The surface covered by this binder was a patch on an RNA-binding S4 domain protein from the Terrabacteria group: the end of a helix and the loop after it, a strand, and a short helix near the C terminus. A helical minibinder of 92 residues lay across it. Every structure and binding outcome here came from a prediction model, and none was measured in an experiment.

The target sequence was: MTTEPQTIKLDQFLKCMGVETGGQAKLLIQSGDVKVNGQLETRRGRKLAAGDRVTVMGETFVVDFDVLNP

The binder started as: EEESEEERRRRRRVRRLARLLRAVILLRERARDRRERRIIRRAFRLFYSMYQTFRSGGRIDRRRIRRARRAARSNPDLRRIFREFVEILRAQ

The predicted pose of the binder on its target:
Amino acid sequence: MTTEPQTIKLDQFLKCMGVETGGQAKLLIQSGDVKVNGQLETRRGRKLAAGDRVTVMGETFVVDFDVLNP
Amino acid sequence: EEESEEERRRRRRVRRLARLLRAVILLRERARDRRERRIIRRAFRLFYSMYQTFRSGGRIDRRRIRRARRAARSNPDLRRIFREFVEILRAQ
Repeated sequence: MTTEPQTIKLDQFLKCMGVETGGQAKLLIQSGDVKVNGQLETRRGRKLAAGDRVTVMGETFVVDFDVLNP
Repeated sequence: EEESEEERRRRRRVRRLARLLRAVILLRERARDRRERRIIRRAFRLFYSMYQTFRSGGRIDRRRIRRARRAARSNPDLRRIFREFVEILRAQ
């Protein structure tokens, strides 16, 4: 039963995109190197929904739960 | 009617690409050392970027495919996944 909207925390999303550790993800977020939907985000626990856009390391990645949580 | 069938075919291809990306995630989790993990991580980002472009209806140019091929070249499992990935991107 998957009736509730899925979310993933920003730091966990960055780890899925290849950031090596939670500590590195936290550092990127808190140092101001991450945008969500074009806006600076400094909270590592920011909840992301499907379709949100995360910009980091010079690239923008869209949250897609078909890949991240099959 | 025709739009519905084409949309259905596209959604099926999107699901197939997503499954291949999940396979790359599993390869990354099984990586033997830091170098192998880095190779797989780079390939994943390139595949994910192409997948996002494809899902949004965008066109994937040859330069992006060449970069992904290069990133996958040194790992046999990535090469197999890359071939399937491109085959799906080019299916009509």

Each round made one replacement in the baseline, the best design up to that point.

We begin with R45Y, in the binder's second helix, where Arg45 rested against the target's Phe61. Its consequence was weaker predicted binding. The tyrosine kept that contact and added a hydrogen bond to the target's Glu59, so the contacts alone did not explain the decline.

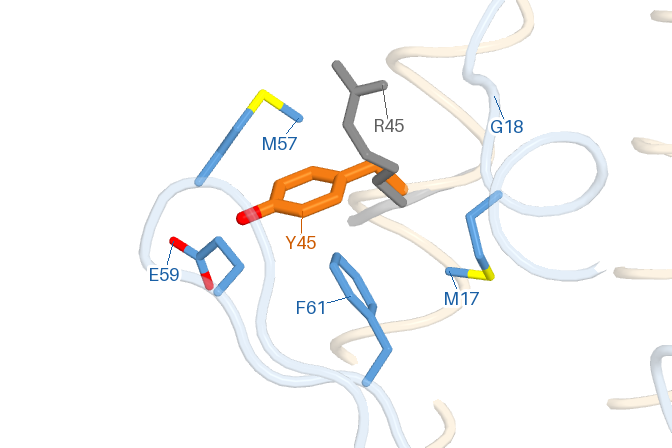
R45Y beside the target's Met17, Glu59 and Phe61, with the old side chain in gray, the new one in orange and target residues in blue. These views use one predicted model apiece and draw its polar contacts as dashes; the text follows the consensus of the predictions, so the two can differ.

R45F put a different ring in place of the same arginine next to Phe61. Modelled binding deteriorated. The phenylalanine also lay against Phe61, and with both aromatics falling short, the position seemed to prefer arginine's flexibility or its positive charge.

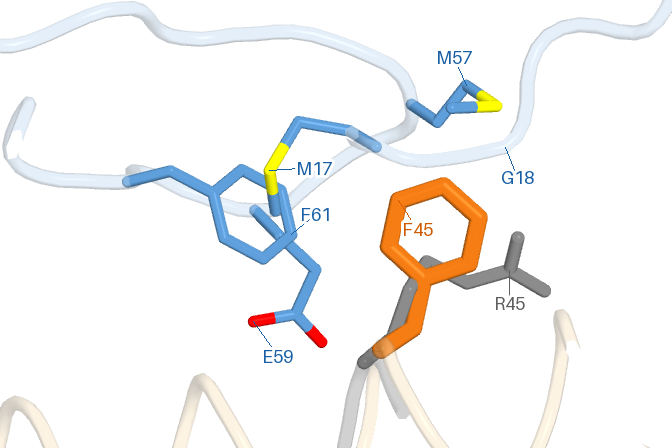
R45F with the target's Met17, Glu59 and Phe61.

In the binder's first helix, A18H enlarged an alanine that touched the target's Asp66. The computed call was that binding went down. Histidine reached the target's Val67 as well as Asp66, but its rigid ring may have been awkward to accommodate there.

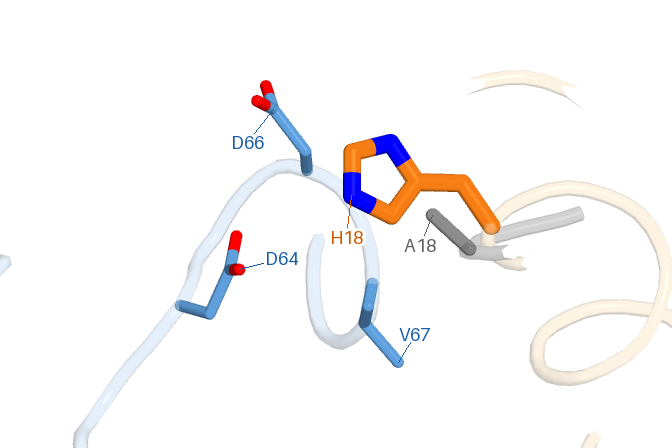
A18H with the target's Asp64, Asp66 and Val67.

One turn along, L21I altered a leucine that leaned on the target's Val67. The predicted effect was a weaker interaction. Isoleucine still met Val67, but the binder's Phe44 no longer did. Moving the branch closer to the backbone probably disturbed how these hydrophobic side chains fitted together.

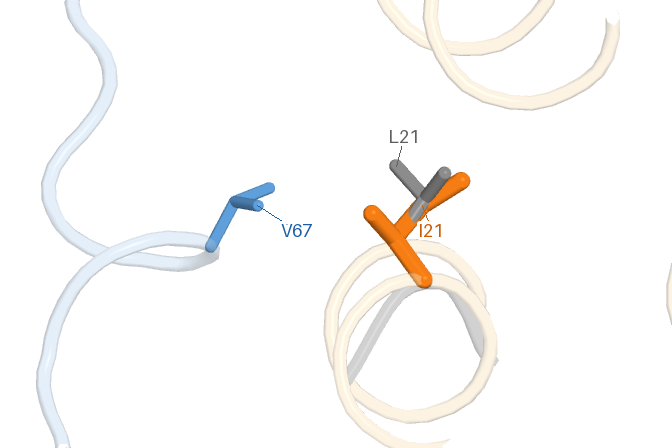
L21I with the target's Val67.

Further down that helix came R28F, at an arginine that only grazed the target's Cys16. Predicted binding deteriorated sharply, and the model could no longer place the binder with confidence. So light a contact hardly accounted for this, though the position may have needed a polar, flexible side chain.

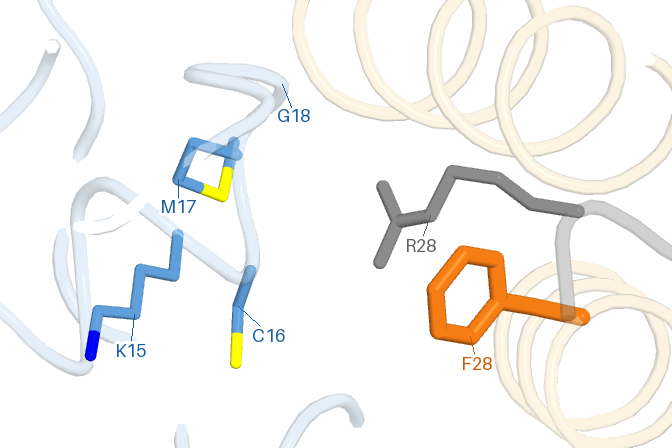
R28F with the target's Lys15, Cys16, Met17 and Gly18.

R22F replaced a first-helix arginine that lay along the target's Val67 and Pro70. Here the call was a steep fall in computed binding, with no reliable arrangement of the complex. Arginine offers a pliable nonpolar stem with a charged tip, and a stiff ring presumably could not stand in for it.

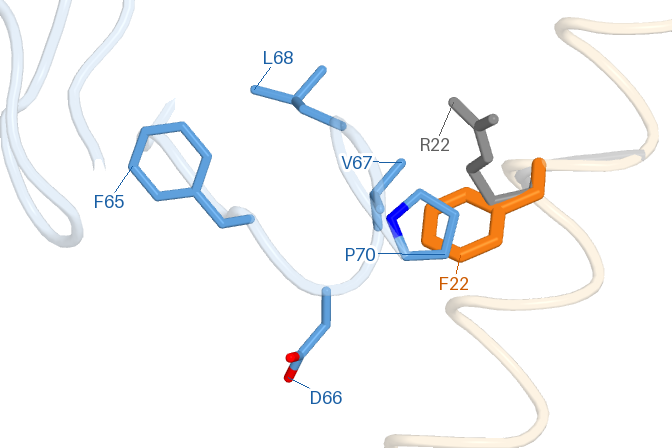
R22F, laid onto the earlier design's pose, with the target's Asp66, Val67 and Pro70.

Back on the second helix, Y48R changed a tyrosine that touched the target's Met17, Phe61 and Val67 and hydrogen-bonded to the backbone of Val62 and Asp64. Binding was predicted to worsen. The arginine stayed against Met17 and Phe61 but hydrogen-bonded to the Met17 backbone instead, and the binder shifted. Its Arg55 gained a contact with Val62, while its Phe44, Arg45 and Gln52 came away from Val67, Phe61 and Val62, respectively. Tyrosine's ring and hydroxyl had apparently held the helix in register.

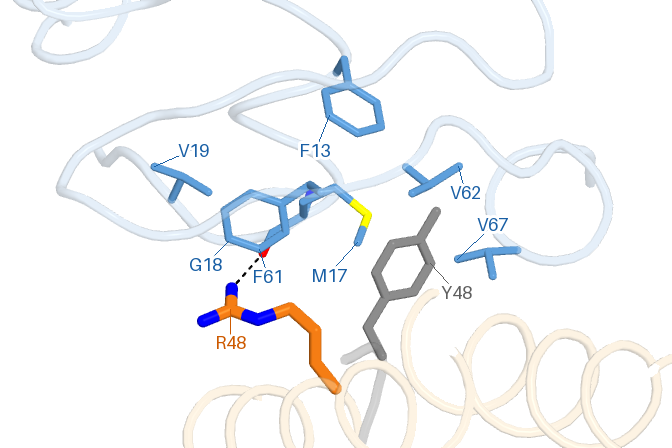
Y48R with the target's Met17, Phe61, Val62 and Val67.

Y51V shortened another second-helix tyrosine, which hydrogen-bonded to the target's Asp64 and sat against both Asp64 and Val67. Modelled binding deteriorated greatly, leaving the binder's placement uncertain. Valine has neither the reach nor the hydroxyl of tyrosine, and it is less comfortable in a helix; any of these could have mattered.

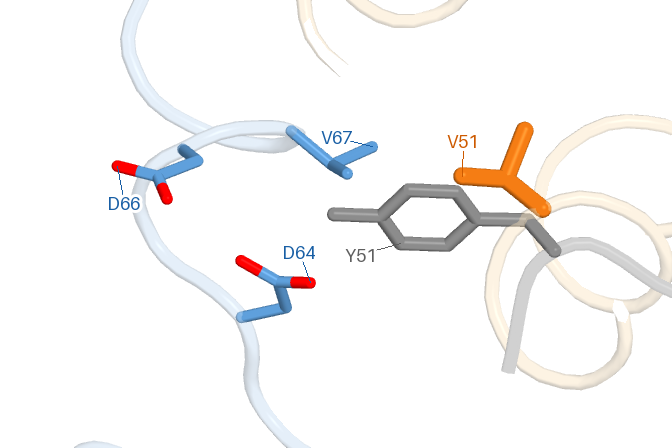
Y51V with the target's Asp64, Asp66 and Val67.

Next door, Q52N trimmed a glutamine that touched the target's Val62 and hydrogen-bonded to its backbone. The computed call was that binding went up. Asparagine kept both interactions, while the binder's Tyr48 gained contact with Val62 and the binder's Arg67 formed a salt bridge with the target's Glu59. The shorter amide perhaps let the helix settle closer to the strand. This variant became the baseline.

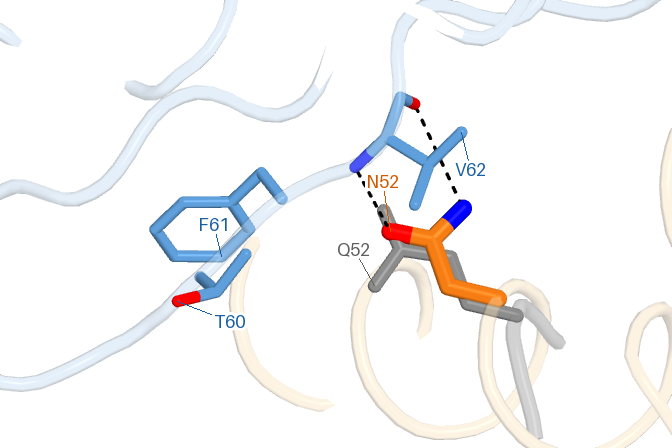
Q52N with the target's Thr60, Phe61 and Val62.

On that baseline, F44L changed a second-helix phenylalanine that spanned the target's Met17 and Val67. The consequence was poorer predicted binding. Leucine left both partners and merely brushed the target's Cys16. The binder's Arg45 also lost a hydrogen bond to the Met17 backbone, and its Tyr48 lost contact with Asp64. Leucine was probably too small to bridge this hydrophobic patch.

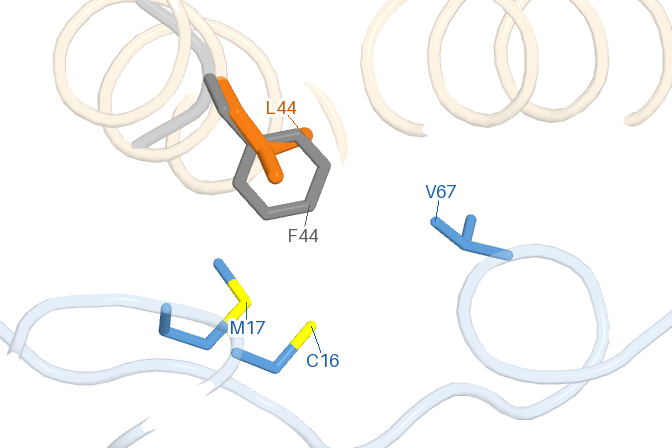
F44L with the target's Cys16, Met17 and Val67.

S49L, in the same helix, replaced a serine that scarcely reached the target's Phe61. Modelled binding improved. Leucine settled against Phe61 and Glu59, and Arg64 in the binder's third helix gained a salt bridge with Glu59. The Arg45 hydrogen bond to Met17 and the Tyr48 contact with Asp64 were lost here too, so neither appeared essential. Covering more of the Phe61 ring with a helix-friendly, nonpolar side chain was the likely benefit. S49L joined Q52N in the baseline.

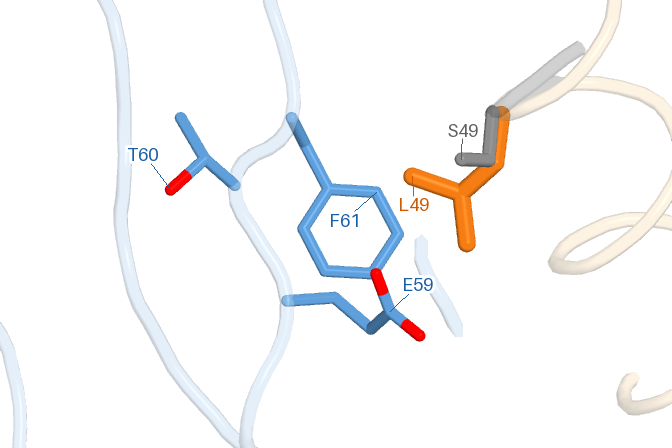
S49L with the target's Glu59, Thr60 and Phe61.

V86I took us to the binder's fourth helix, where the valine had no lasting contact with the target. The predicted call for binding was flat. Isoleucine stayed clear of the target too, which probably explained the indifference, and the baseline kept its valine.

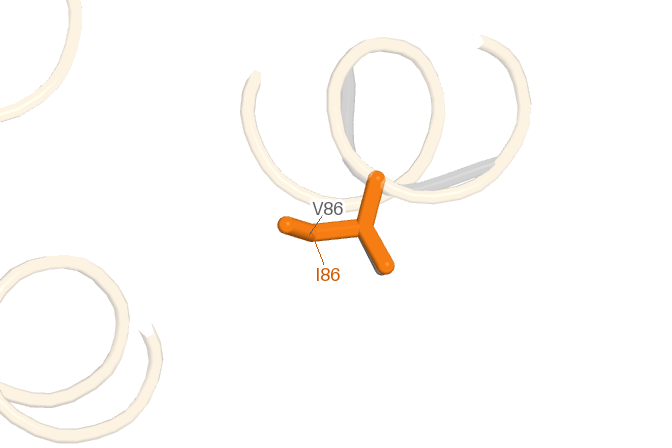
V86I, with no target residue near enough to be drawn.

N52I revisited the binder asparagine that touched the target's Val62 and hydrogen-bonded to its backbone. The result was a large loss of predicted binding. Isoleucine contacted both Phe61 and Val62, but its side chain could not make the hydrogen bond. Glutamine and asparagine had both supplied one, suggesting that this stretch of target backbone needed a polar partner.

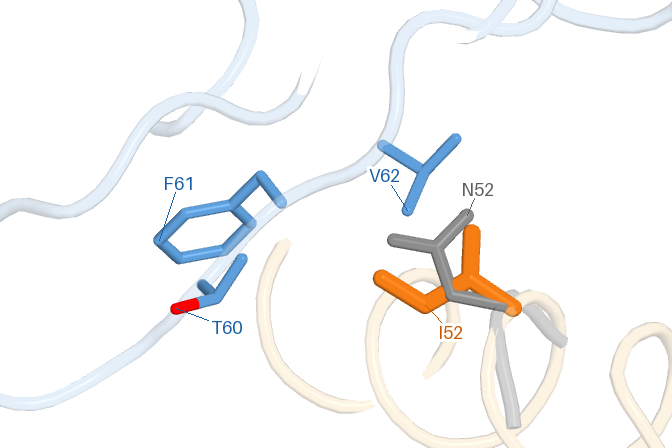
N52I with the target's Thr60, Phe61 and Val62.

A18Q returned to the first-helix alanine beside the target's Asp66. Computed binding remained comparable. Glutamine touched Asp66 and Val67, as histidine had, while the binder's Arg55 lost its salt bridge with Asp66. A flexible side chain seemed easier to fit here than a ring, but it brought no clear gain, and alanine stayed.

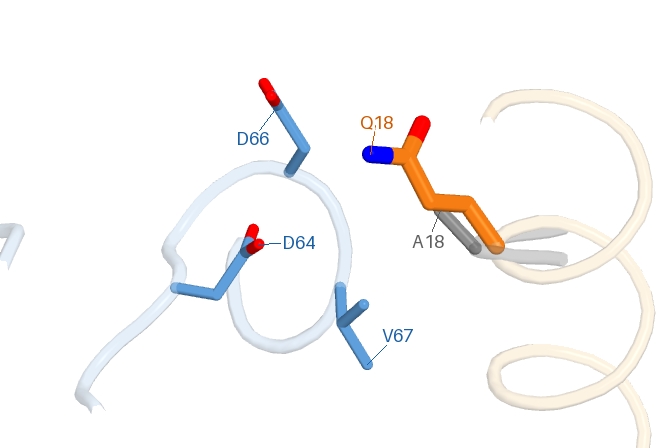
A18Q with the target's Asp64, Asp66 and Val67.

S56A changed a second-helix serine that made no persistent contact with the target. The modelled call was that binding stayed level. Alanine made no such contact either, and its usual preference for helices gave no evident advantage. The baseline was unchanged.

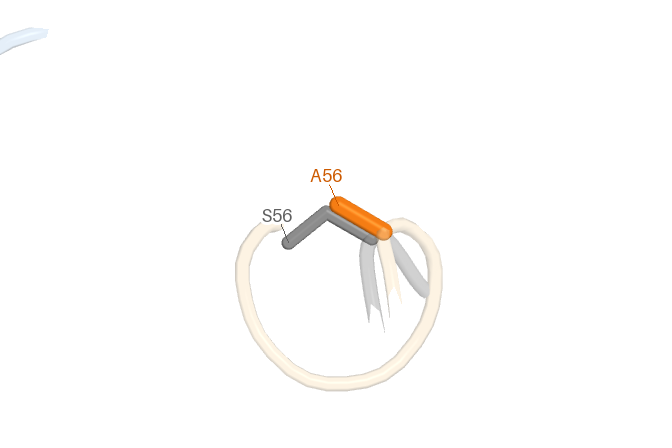
S56A, with no target residue within drawing range.

E6A removed a negative charge early in the first helix, at a glutamate with no stable target partner. Binding was predicted to hold. The alanine likewise stayed out of the interface, although the binder's Arg41 lost a salt bridge with the target's Glu20. That pairing seemed to contribute little, and the replacement was not kept.

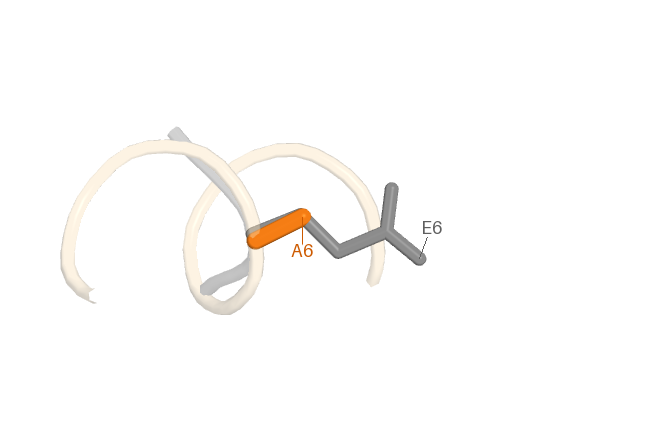
E6A, with no target residue close enough to show.

R55A cut back a second-helix arginine that formed salt bridges with the target's Asp64 and Asp66. Computed binding remained about the same. Alanine made no steady contact with the target, and the binder's Arg41 stopped resting on Glu20. Salt bridges open to water often gain little over leaving the charges solvated, which may have been the case here. The baseline retained Arg55.

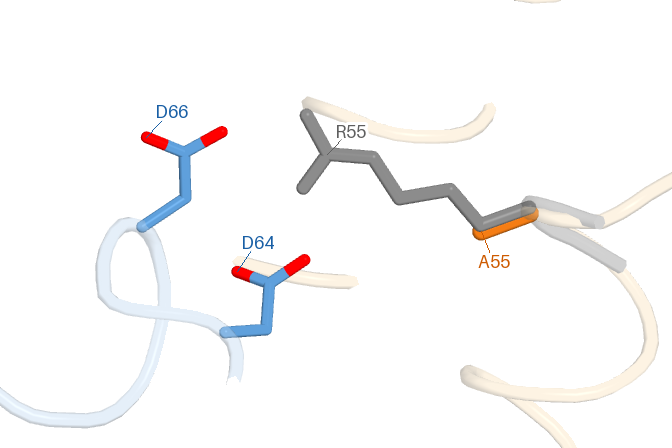
R55A with the target's Asp64 and Asp66.

The best design overall therefore carried Q52N/S49L. Its predicted binding was far better than that of the starting design, and its interface was modelled with confidence.

Its sequence was: EEESEEERRRRRRVRRLARLLRAVILLRERARDRRERRIIRRAFRLFYLMYNTFRSGGRIDRRRIRRARRAARSNPDLRRIFREFVEILRAQ

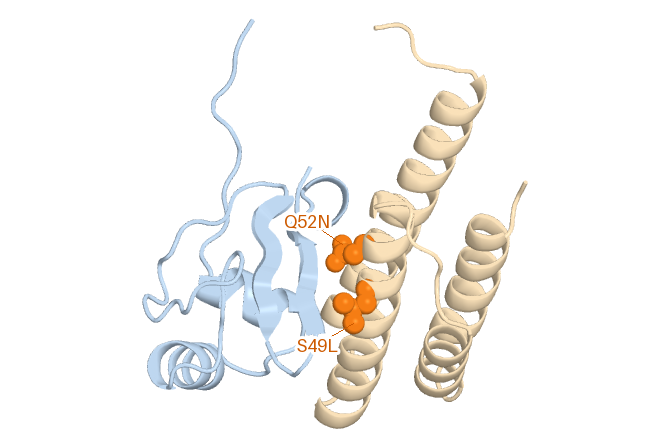
The whole final complex, with the target in pale blue, the binder in pale orange and the side chains that differ from the start as orange spheres.

So what did this target want from a binder? The predictions favored a hydrophobic center over its Met17, Phe61 and Val67, supplied by the binder's Leu21, Phe44, Tyr48 and Leu49. Shape appeared to matter, with leucine preferred to isoleucine at 21, a ring to leucine at 44, and leucine to serine at 49. They also favored well-placed hydrogen bonds: from Tyr48 to the target backbone at Val62 and Asp64, from Tyr51 to the target's Asp64, and from an amide at 52, preferably asparagine, to the Val62 backbone.

Around that center, the predictions favored keeping the binder's arginines at 22, 28 and 45. In the final model, Arg22 and Arg28 hydrogen-bonded to the target backbone at Asp66 and Cys16, respectively, and Arg45 lay against Phe61. Binder positions 6, 55, 56 and 86 tolerated the replacements tried, and 18 accepted alanine or glutamine. The changes to avoid, on these predictions, were rings at 18, 22, 28 or 45, giving up either tyrosine at 48 or 51, and trading the amide at 52 for a nonpolar side chain.